# A helical minibinder against a DUF5655 domain protein

A phenylalanine sits on a helix of the target, a DUF5655 domain-containing protein from a Candidatus Aminicenantes bacterium, offering an aromatic surface beside a run of glutamates. A 65-residue minibinder lies across this site with two helices. Every structure and binding effect described here is computed, and none is measured.

Target sequence: MNRDKWRKILEDCFEKIRLIERCQQETREGFAQFCEFIAEPAFETLEEALKDYGLKIWCKREGTNHLKFEISFPRSKEVQFSYGIYLPPNSIQLKLKLIIRGRQEKNLPFKEWTEPFMPEVSPENILGISKEELMEDILRRYRDFMIEVLTSSE

Starting binder: MTRREKERRLARLRRMLSNSQARVRRAARELDAAGGKDPLLRSEYAFQAARVRQLESVIAREEAS

Predicted complex (target, then binder):
């Protein structure tokens, strides 16, 4: 006897759900791998380099899907600039987001914007990014932010 | 870093590599069983292969240091 068509659809539905959930968990593991072997080493190198300029640096994991590199105002503990790498919820590939926050002065609220992280790199190649490529992106973003802040007519 | 610390780090990395290699083999079998065209399984295979490549690179650097 052939199975009812609706039962086969039901079985396929839950097979797909299990596969998706497995891929989601493995993607979170891949993000942790990216953090451990690429991003955190890049952050550590930048932290040491930026000490010479009187800047304090914080490297933070927020949960399992967000890694932040934060730069202080000169000679201060107050954060001025934040470079955040974010794995969106339910991701099945490393299609990461970049969340940049910045403010001109300590008493102002942050301005924030989100864009794709390294959009020229396909999700399967994110784990091949060099420490140096990431360091350069962070520094370019910080430079561009500081130029905007220091030349603002506000 | 001590010799013992390096040995523990390499052992962990090799376990991670072995796990990812097993996942590549599993994804390959599942993809074949699905007729070779399931985009989710193709993406899974490519992703686990990329994890293997990164871990091989990390291990090679650690062994050379």

At the start, binder Leu13, Met16, Gln54 and Val58 surround that phenylalanine, Phe37. Binder arginines pair with target Glu26, Glu29 and Glu36, while binder Leu40 and Leu41 cover target Leu19. Each trial alters the baseline, meaning the best design so far, and is compared with it.

## Around target Glu26 and Gln33

Trial 1 puts tyrosine in place of Arg23, which forms salt bridges with target Glu26 and Glu29, and lysine in place of Leu55, which rests on target Gln33. The change sharply decreases the binder's predicted affinity. No reliable bound arrangement emerges, so contacts cannot explain the loss.

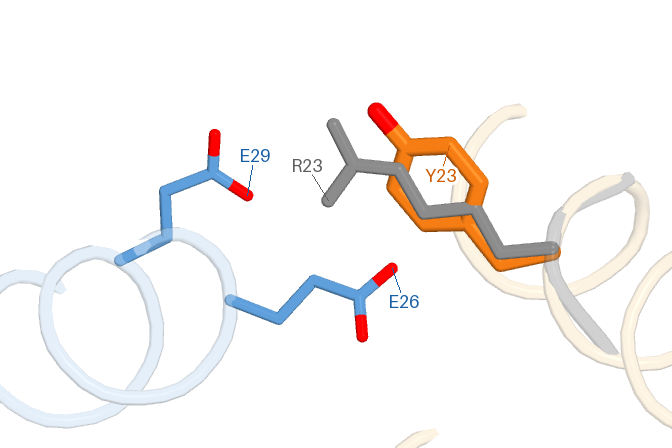
Tyrosine in place of Arg23 near target Glu26 and Glu29, with the old side chain gray, the new one orange and target residues blue. In every panel, a dashed line is a polar contact in that particular model; some don't hold up in repeat predictions, and the text doesn't count them.

Trial 2 tests glutamine in place of Arg26, which meets target Arg22 and Glu26, and lysine in place of Arg51, which meets target Glu29, Gln33 and Leu127. Predicted binding is far inferior to the baseline. Gln26 makes no lasting contact, and Lys51 keeps only Leu127. Losing polar anchors on both helices at once may be the cause.

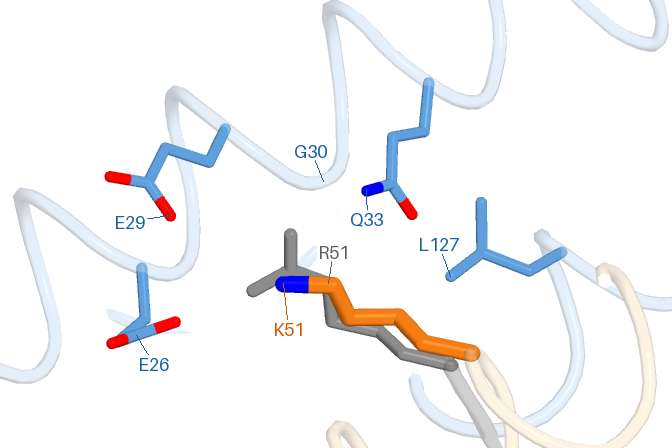
Lysine in place of Arg51, with target Glu29, Gln33 and Leu127.

Trial 3 has isoleucine in place of Leu40, which touches target Leu19 and Cys23, and histidine in place of Gln54, which touches target Gln33, Phe37 and Leu127. The pair improves predicted binding and becomes the baseline. Ile40 trades Cys23 for target Ile20, while His54 keeps a hydrogen bond to Gln33 and adds target Ile38. Better nonpolar packing at either position could account for the gain.

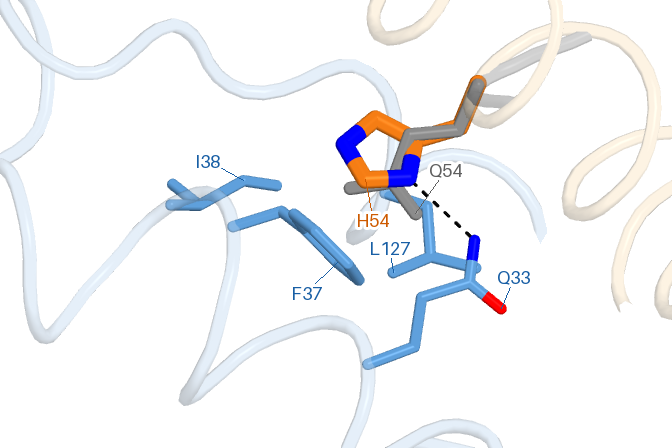
Histidine in place of Gln54, with target Gln33, Phe37, Ile38 and Leu127.

Trial 4 puts serine in place of Arg23, the partner of target Glu26 and Glu29, and asparagine in place of Glu44, which lies on target Cys23 near the like-charged Glu26. Computed affinity stays about the same, and the baseline stands. Ser23 gives up the salt bridges, while Asn44 hydrogen-bonds to Glu26. Relief of repulsion may offset the lost attraction.

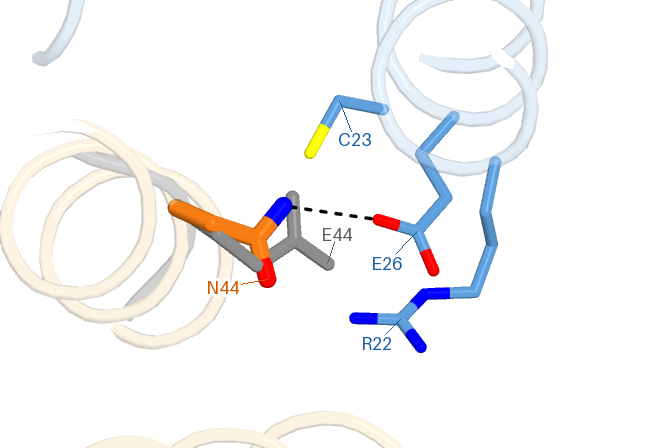
Asparagine in place of Glu44, with target Arg22, Cys23 and Glu26.

## The target's Ile92 loop and nearby helices

Trial 5 tests glycine in place of Ala28, which has no regular target partner, and glutamine in place of Phe47, which lies against target Glu26, Thr27, Gly30 and Leu94. The predicted binding call is a gain, and both substitutions carry forward. Gly28 stays out of contact, while Gln47 hydrogen-bonds to the backbone of target Ile92 and Leu94 and touches Gln93 and Glu124. Its amide plausibly satisfies loop backbone groups as a phenyl ring cannot, though the glycine may also contribute.

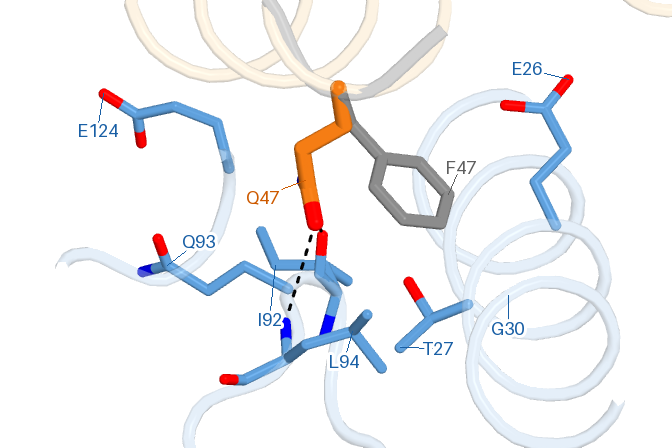
Glutamine in place of Phe47, with target Glu26, Ile92, Gln93 and Leu94.

Trial 6 has tyrosine in place of Leu41, which covers target Leu19, and asparagine in place of the loop-bound Gln47. The change decreases modelled affinity and is dropped. Tyr41 still covers Leu19, but Asn47 keeps only the bond to target Ile92, and binder Glu44 loses a salt bridge with target Arg22. The shorter amide may lack the necessary reach.

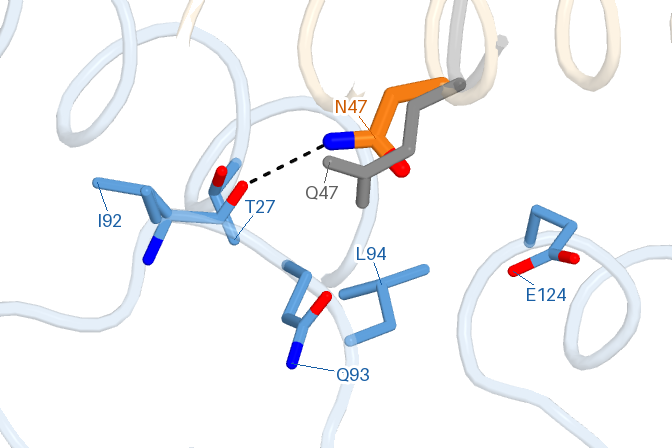
Asparagine in place of Gln47, with target Ile92, Gln93 and Leu94.

Trial 7 puts asparagine in place of Arg51, now touching target Leu127 and the Glu26 backbone, and isoleucine in place of Val58, which contacts target Phe37. Expected binding is on par with the baseline, which stays. Asn51 hydrogen-bonds to target Gln33 and Ile58 remains on Phe37, suggesting an even exchange of contacts.

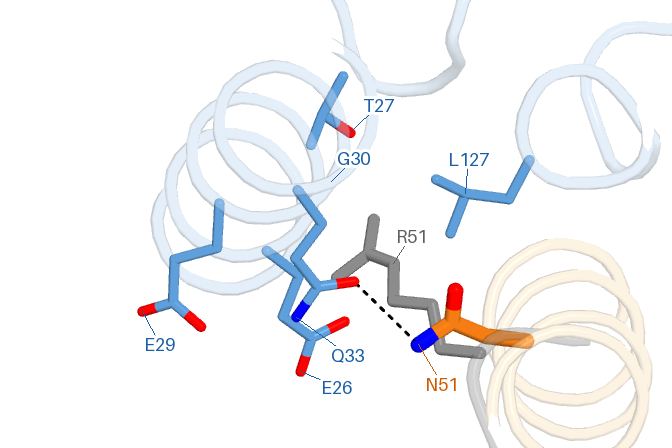
Asparagine in place of Arg51, with target Glu26, Gln33 and Leu127.

Trial 8 tests arginine in place of Leu41, on target Leu19, and histidine in place of Gln47, on the target's Ile92 loop. Together they greatly weaken predicted binding. Arg41 keeps Leu19 and adds a salt bridge to target Glu15, but His47 only grazes target Glu124. The new charge pair apparently cannot make up for the lost contacts, which include the backbone hydrogen bonds.

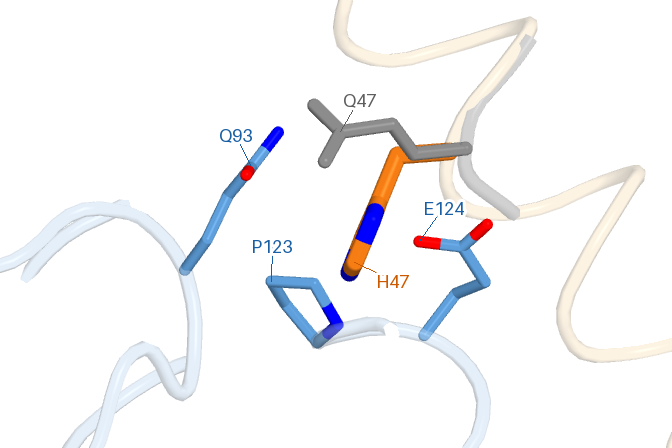
Histidine in place of Gln47 near target Gln93, Pro123 and Glu124, with the old binder laid onto the new pose.

## The nonpolar patches at target Leu19 and Phe37

Trial 9 has lysine in place of Glu30, which pairs with target Arg22, and methionine in place of Ile40, which sits against target Leu19, Ile20 and Ile92. The computed binding call is a large loss. The binder cannot be placed with confidence, so any reason is tentative, but a lysine facing Arg22 would turn attraction into repulsion.

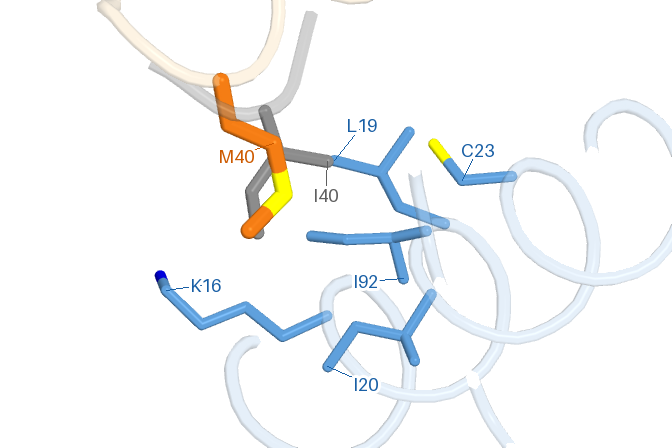
Methionine in place of Ile40, with target Leu19, Ile20 and Ile92.

Trial 10 puts tyrosine in place of Leu13, on target Phe37, and leucine in place of Ile40, on target Leu19, Ile20 and Ile92. The change hardly alters predicted affinity and is not kept. Tyr13 stays on Phe37, and Leu40 covers Leu19 and Ile20. Either branched side chain seems to serve at position 40, hinting that histidine matters more in trial 3.

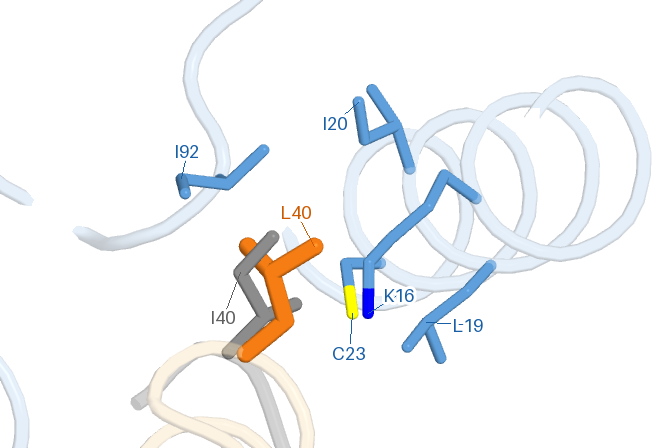
Leucine in place of Ile40, with target Leu19, Ile20 and Ile92.

Trial 11 tests leucine in place of Met16, which touches target Gln33 and Phe37, and methionine in place of Val58, which touches only Phe37. Modelled binding is superior to the baseline, so both are adopted. Leu16 keeps the same partners, Met58 extends to target Ile38 and Leu127, and binder Arg9 and Arg12 settle against Phe37. Fuller burial of this nonpolar patch is a likely reason.

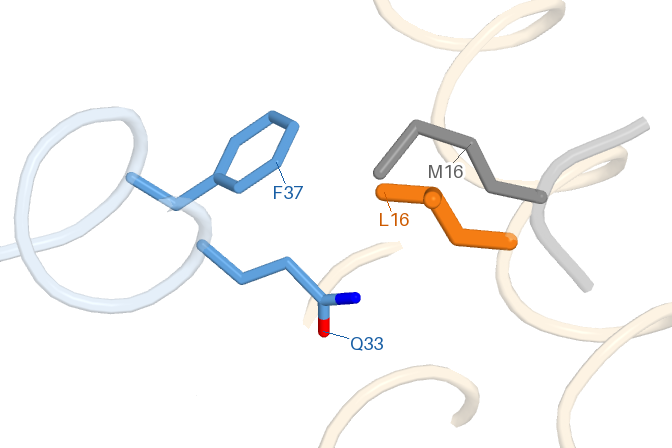
Leucine in place of Met16, with target Gln33 and Phe37.

## The binder's second helix and flanking salt bridges

Trial 12 has lysine in place of Arg53 and methionine in place of Leu55, residues that only brush target Asn125 and Gln33, respectively. The pair has no clear effect on predicted binding and is set aside. Lys53 finds no stable partner, and Met55 leans on Gln33. Both positions may be too peripheral for such mild substitutions to matter.

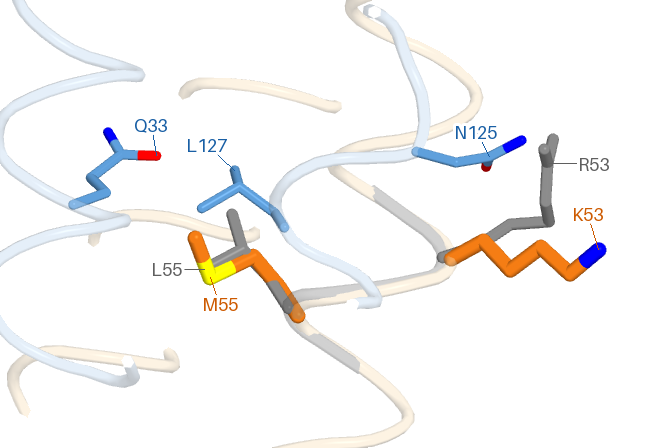
Methionine in place of Leu55 and lysine in place of Arg53, with target Gln33, Asn125 and Leu127.

Trial 13 puts histidine in place of Gln48, which skims target Glu26, and asparagine in place of Arg51, which contacts the Glu26 backbone and target Leu127. Expected affinity is essentially unchanged, and the baseline holds. His48 hydrogen-bonds to Glu26 and Asn51 to target Gln33, but binder Met58 slips off target Phe37 and Leu127. Polar gains may cancel packing losses.

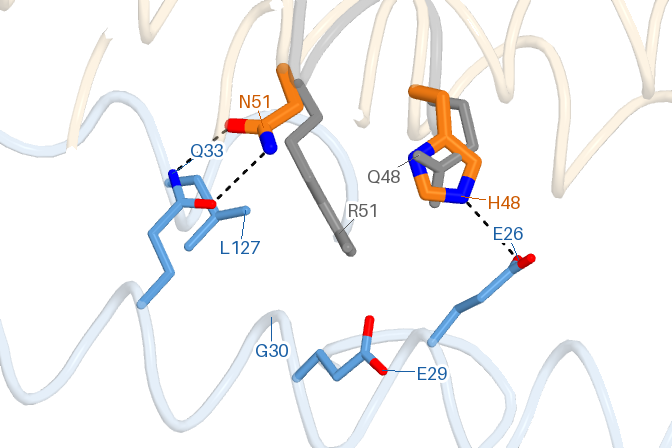
Asparagine in place of Arg51 and histidine in place of Gln48, with target Glu26, Gln33 and Leu127.

Trial 14 tests phenylalanine in place of Gln47, bonded to the target's Ile92 backbone, and asparagine in place of His54, now hydrogen-bonded to target Asn125 and the Glu124 backbone. The predicted binding call is a loss. Phe47 lies against target Glu26 and Leu94, and Asn54 touches only target Leu127. Giving up hydrogen bonds to both loops probably contributes.

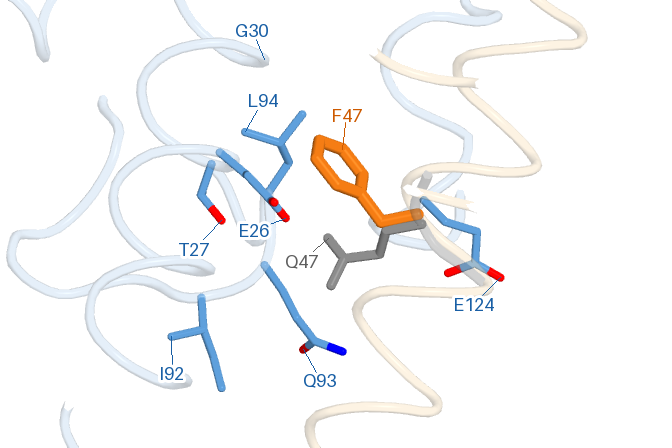
Phenylalanine in place of Gln47, with target Glu26, Ile92 and Leu94.

Trial 15 has lysine in place of Arg12 and aspartate in place of Glu44, which form salt bridges with target Glu36 and Arg22, respectively. The change leaves computed affinity about level and is not adopted. Both bridges survive, suggesting that charge matters more here than exact length.

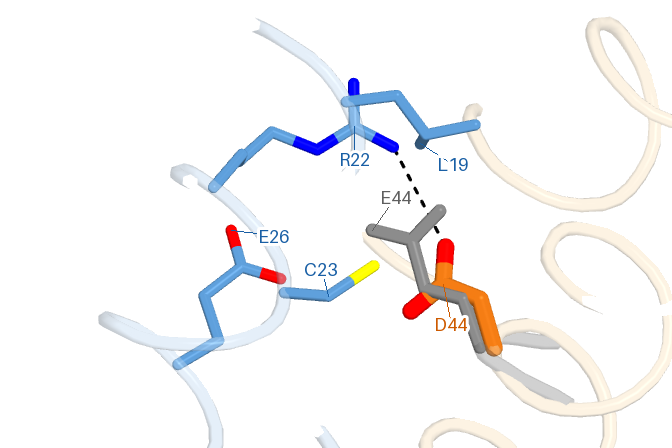
Aspartate in place of Glu44, with target Arg22, Cys23 and Glu26.

Trial 16 puts arginine in place of both Gln47, on target Ile92 and Gln93, and Gln48, beside target Glu26. Predicted binding falls far below the baseline. Arg47 makes only glancing contacts, and Arg48 pairs with Glu26 but approaches the positive target Arg22. Binder Arg26 and Asp38 lose their bridges to target Glu26 and Lys16. Crowded positive charge may compound the loss of the loop bond.

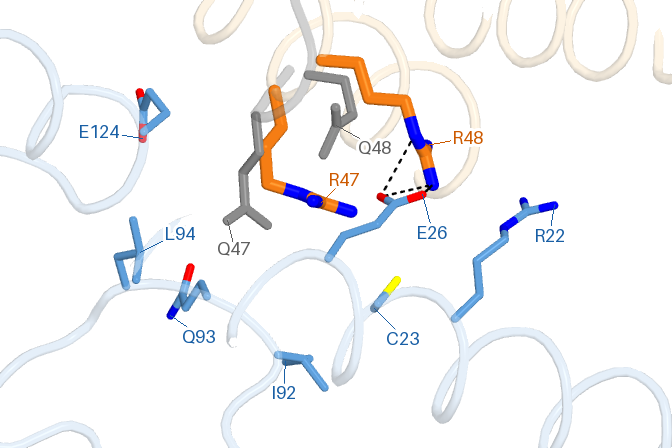
Arginine in place of Gln47 and Gln48, with target Arg22, Glu26 and Ile92.

Trial 17 tests aspartate in place of Glu30, paired with target Arg22, and asparagine in place of Arg51, on target Glu26 and Leu127. They have little effect on modelled binding, and the baseline remains. Asp30 keeps the salt bridge, while a bond from Asn51 to target Gln33 may again balance reduced packing by binder Met58.

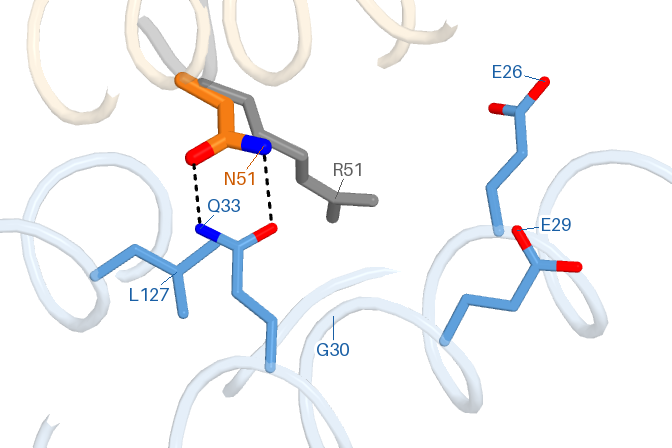
Asparagine in place of Arg51, with target Glu26, Gln33 and Leu127.

Trial 18 has tyrosine in place of Arg12, which meets target Glu36 and Phe37, and tryptophan in place of Leu41, on target Leu19. The pair lowers predicted affinity steeply. No dependable complex emerges, so the removed charge and added bulk remain only possible causes.

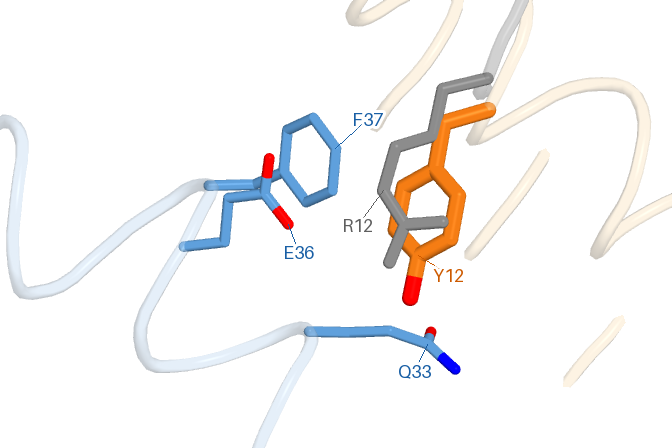
Tyrosine in place of Arg12, with target Gln33, Glu36 and Phe37.

## The whole interface

The best design comes from trial 11 and carries Leu16, Gly28, Ile40, Gln47, His54 and Met58. It is predicted to bind far better than the start, with a confidently modelled interface.

Final binder: MTRREKERRLARLRRLLSNSQARVRRAGRELDAAGGKDPILRSEYAQQAARVRHLESMIAREEAS

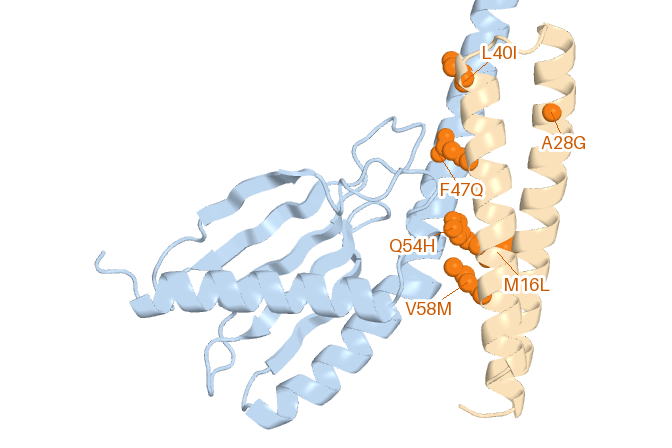
The final complex, with the target pale blue, the binder pale orange and side chains that differ from the start as orange spheres.

The predictions favor nonpolar cover at both ends of the site: binder Leu13, Leu16 and Met58 around target Phe37, and isoleucine or leucine at position 40, with Leu41, over target Leu19. Between them, they favor binder Gln47 and His54, whose polar side chains reach the backbone of the target's loops. They also favor matched charges, with acids at binder positions 30 and 38 facing target Arg22 and Lys16, and bases at 12 and 26 facing target Glu36 and Glu26. Binder position 44 accepts an acid or asparagine, and 51 accepts arginine or asparagine.

Because substitutions come in pairs, individual credit remains an inference. With that caution, the predictions argue against replacing binder Gln47, putting aromatic or charged side chains at binder position 41, removing polar anchors from both helices together, and bringing more positive charge near target Arg22.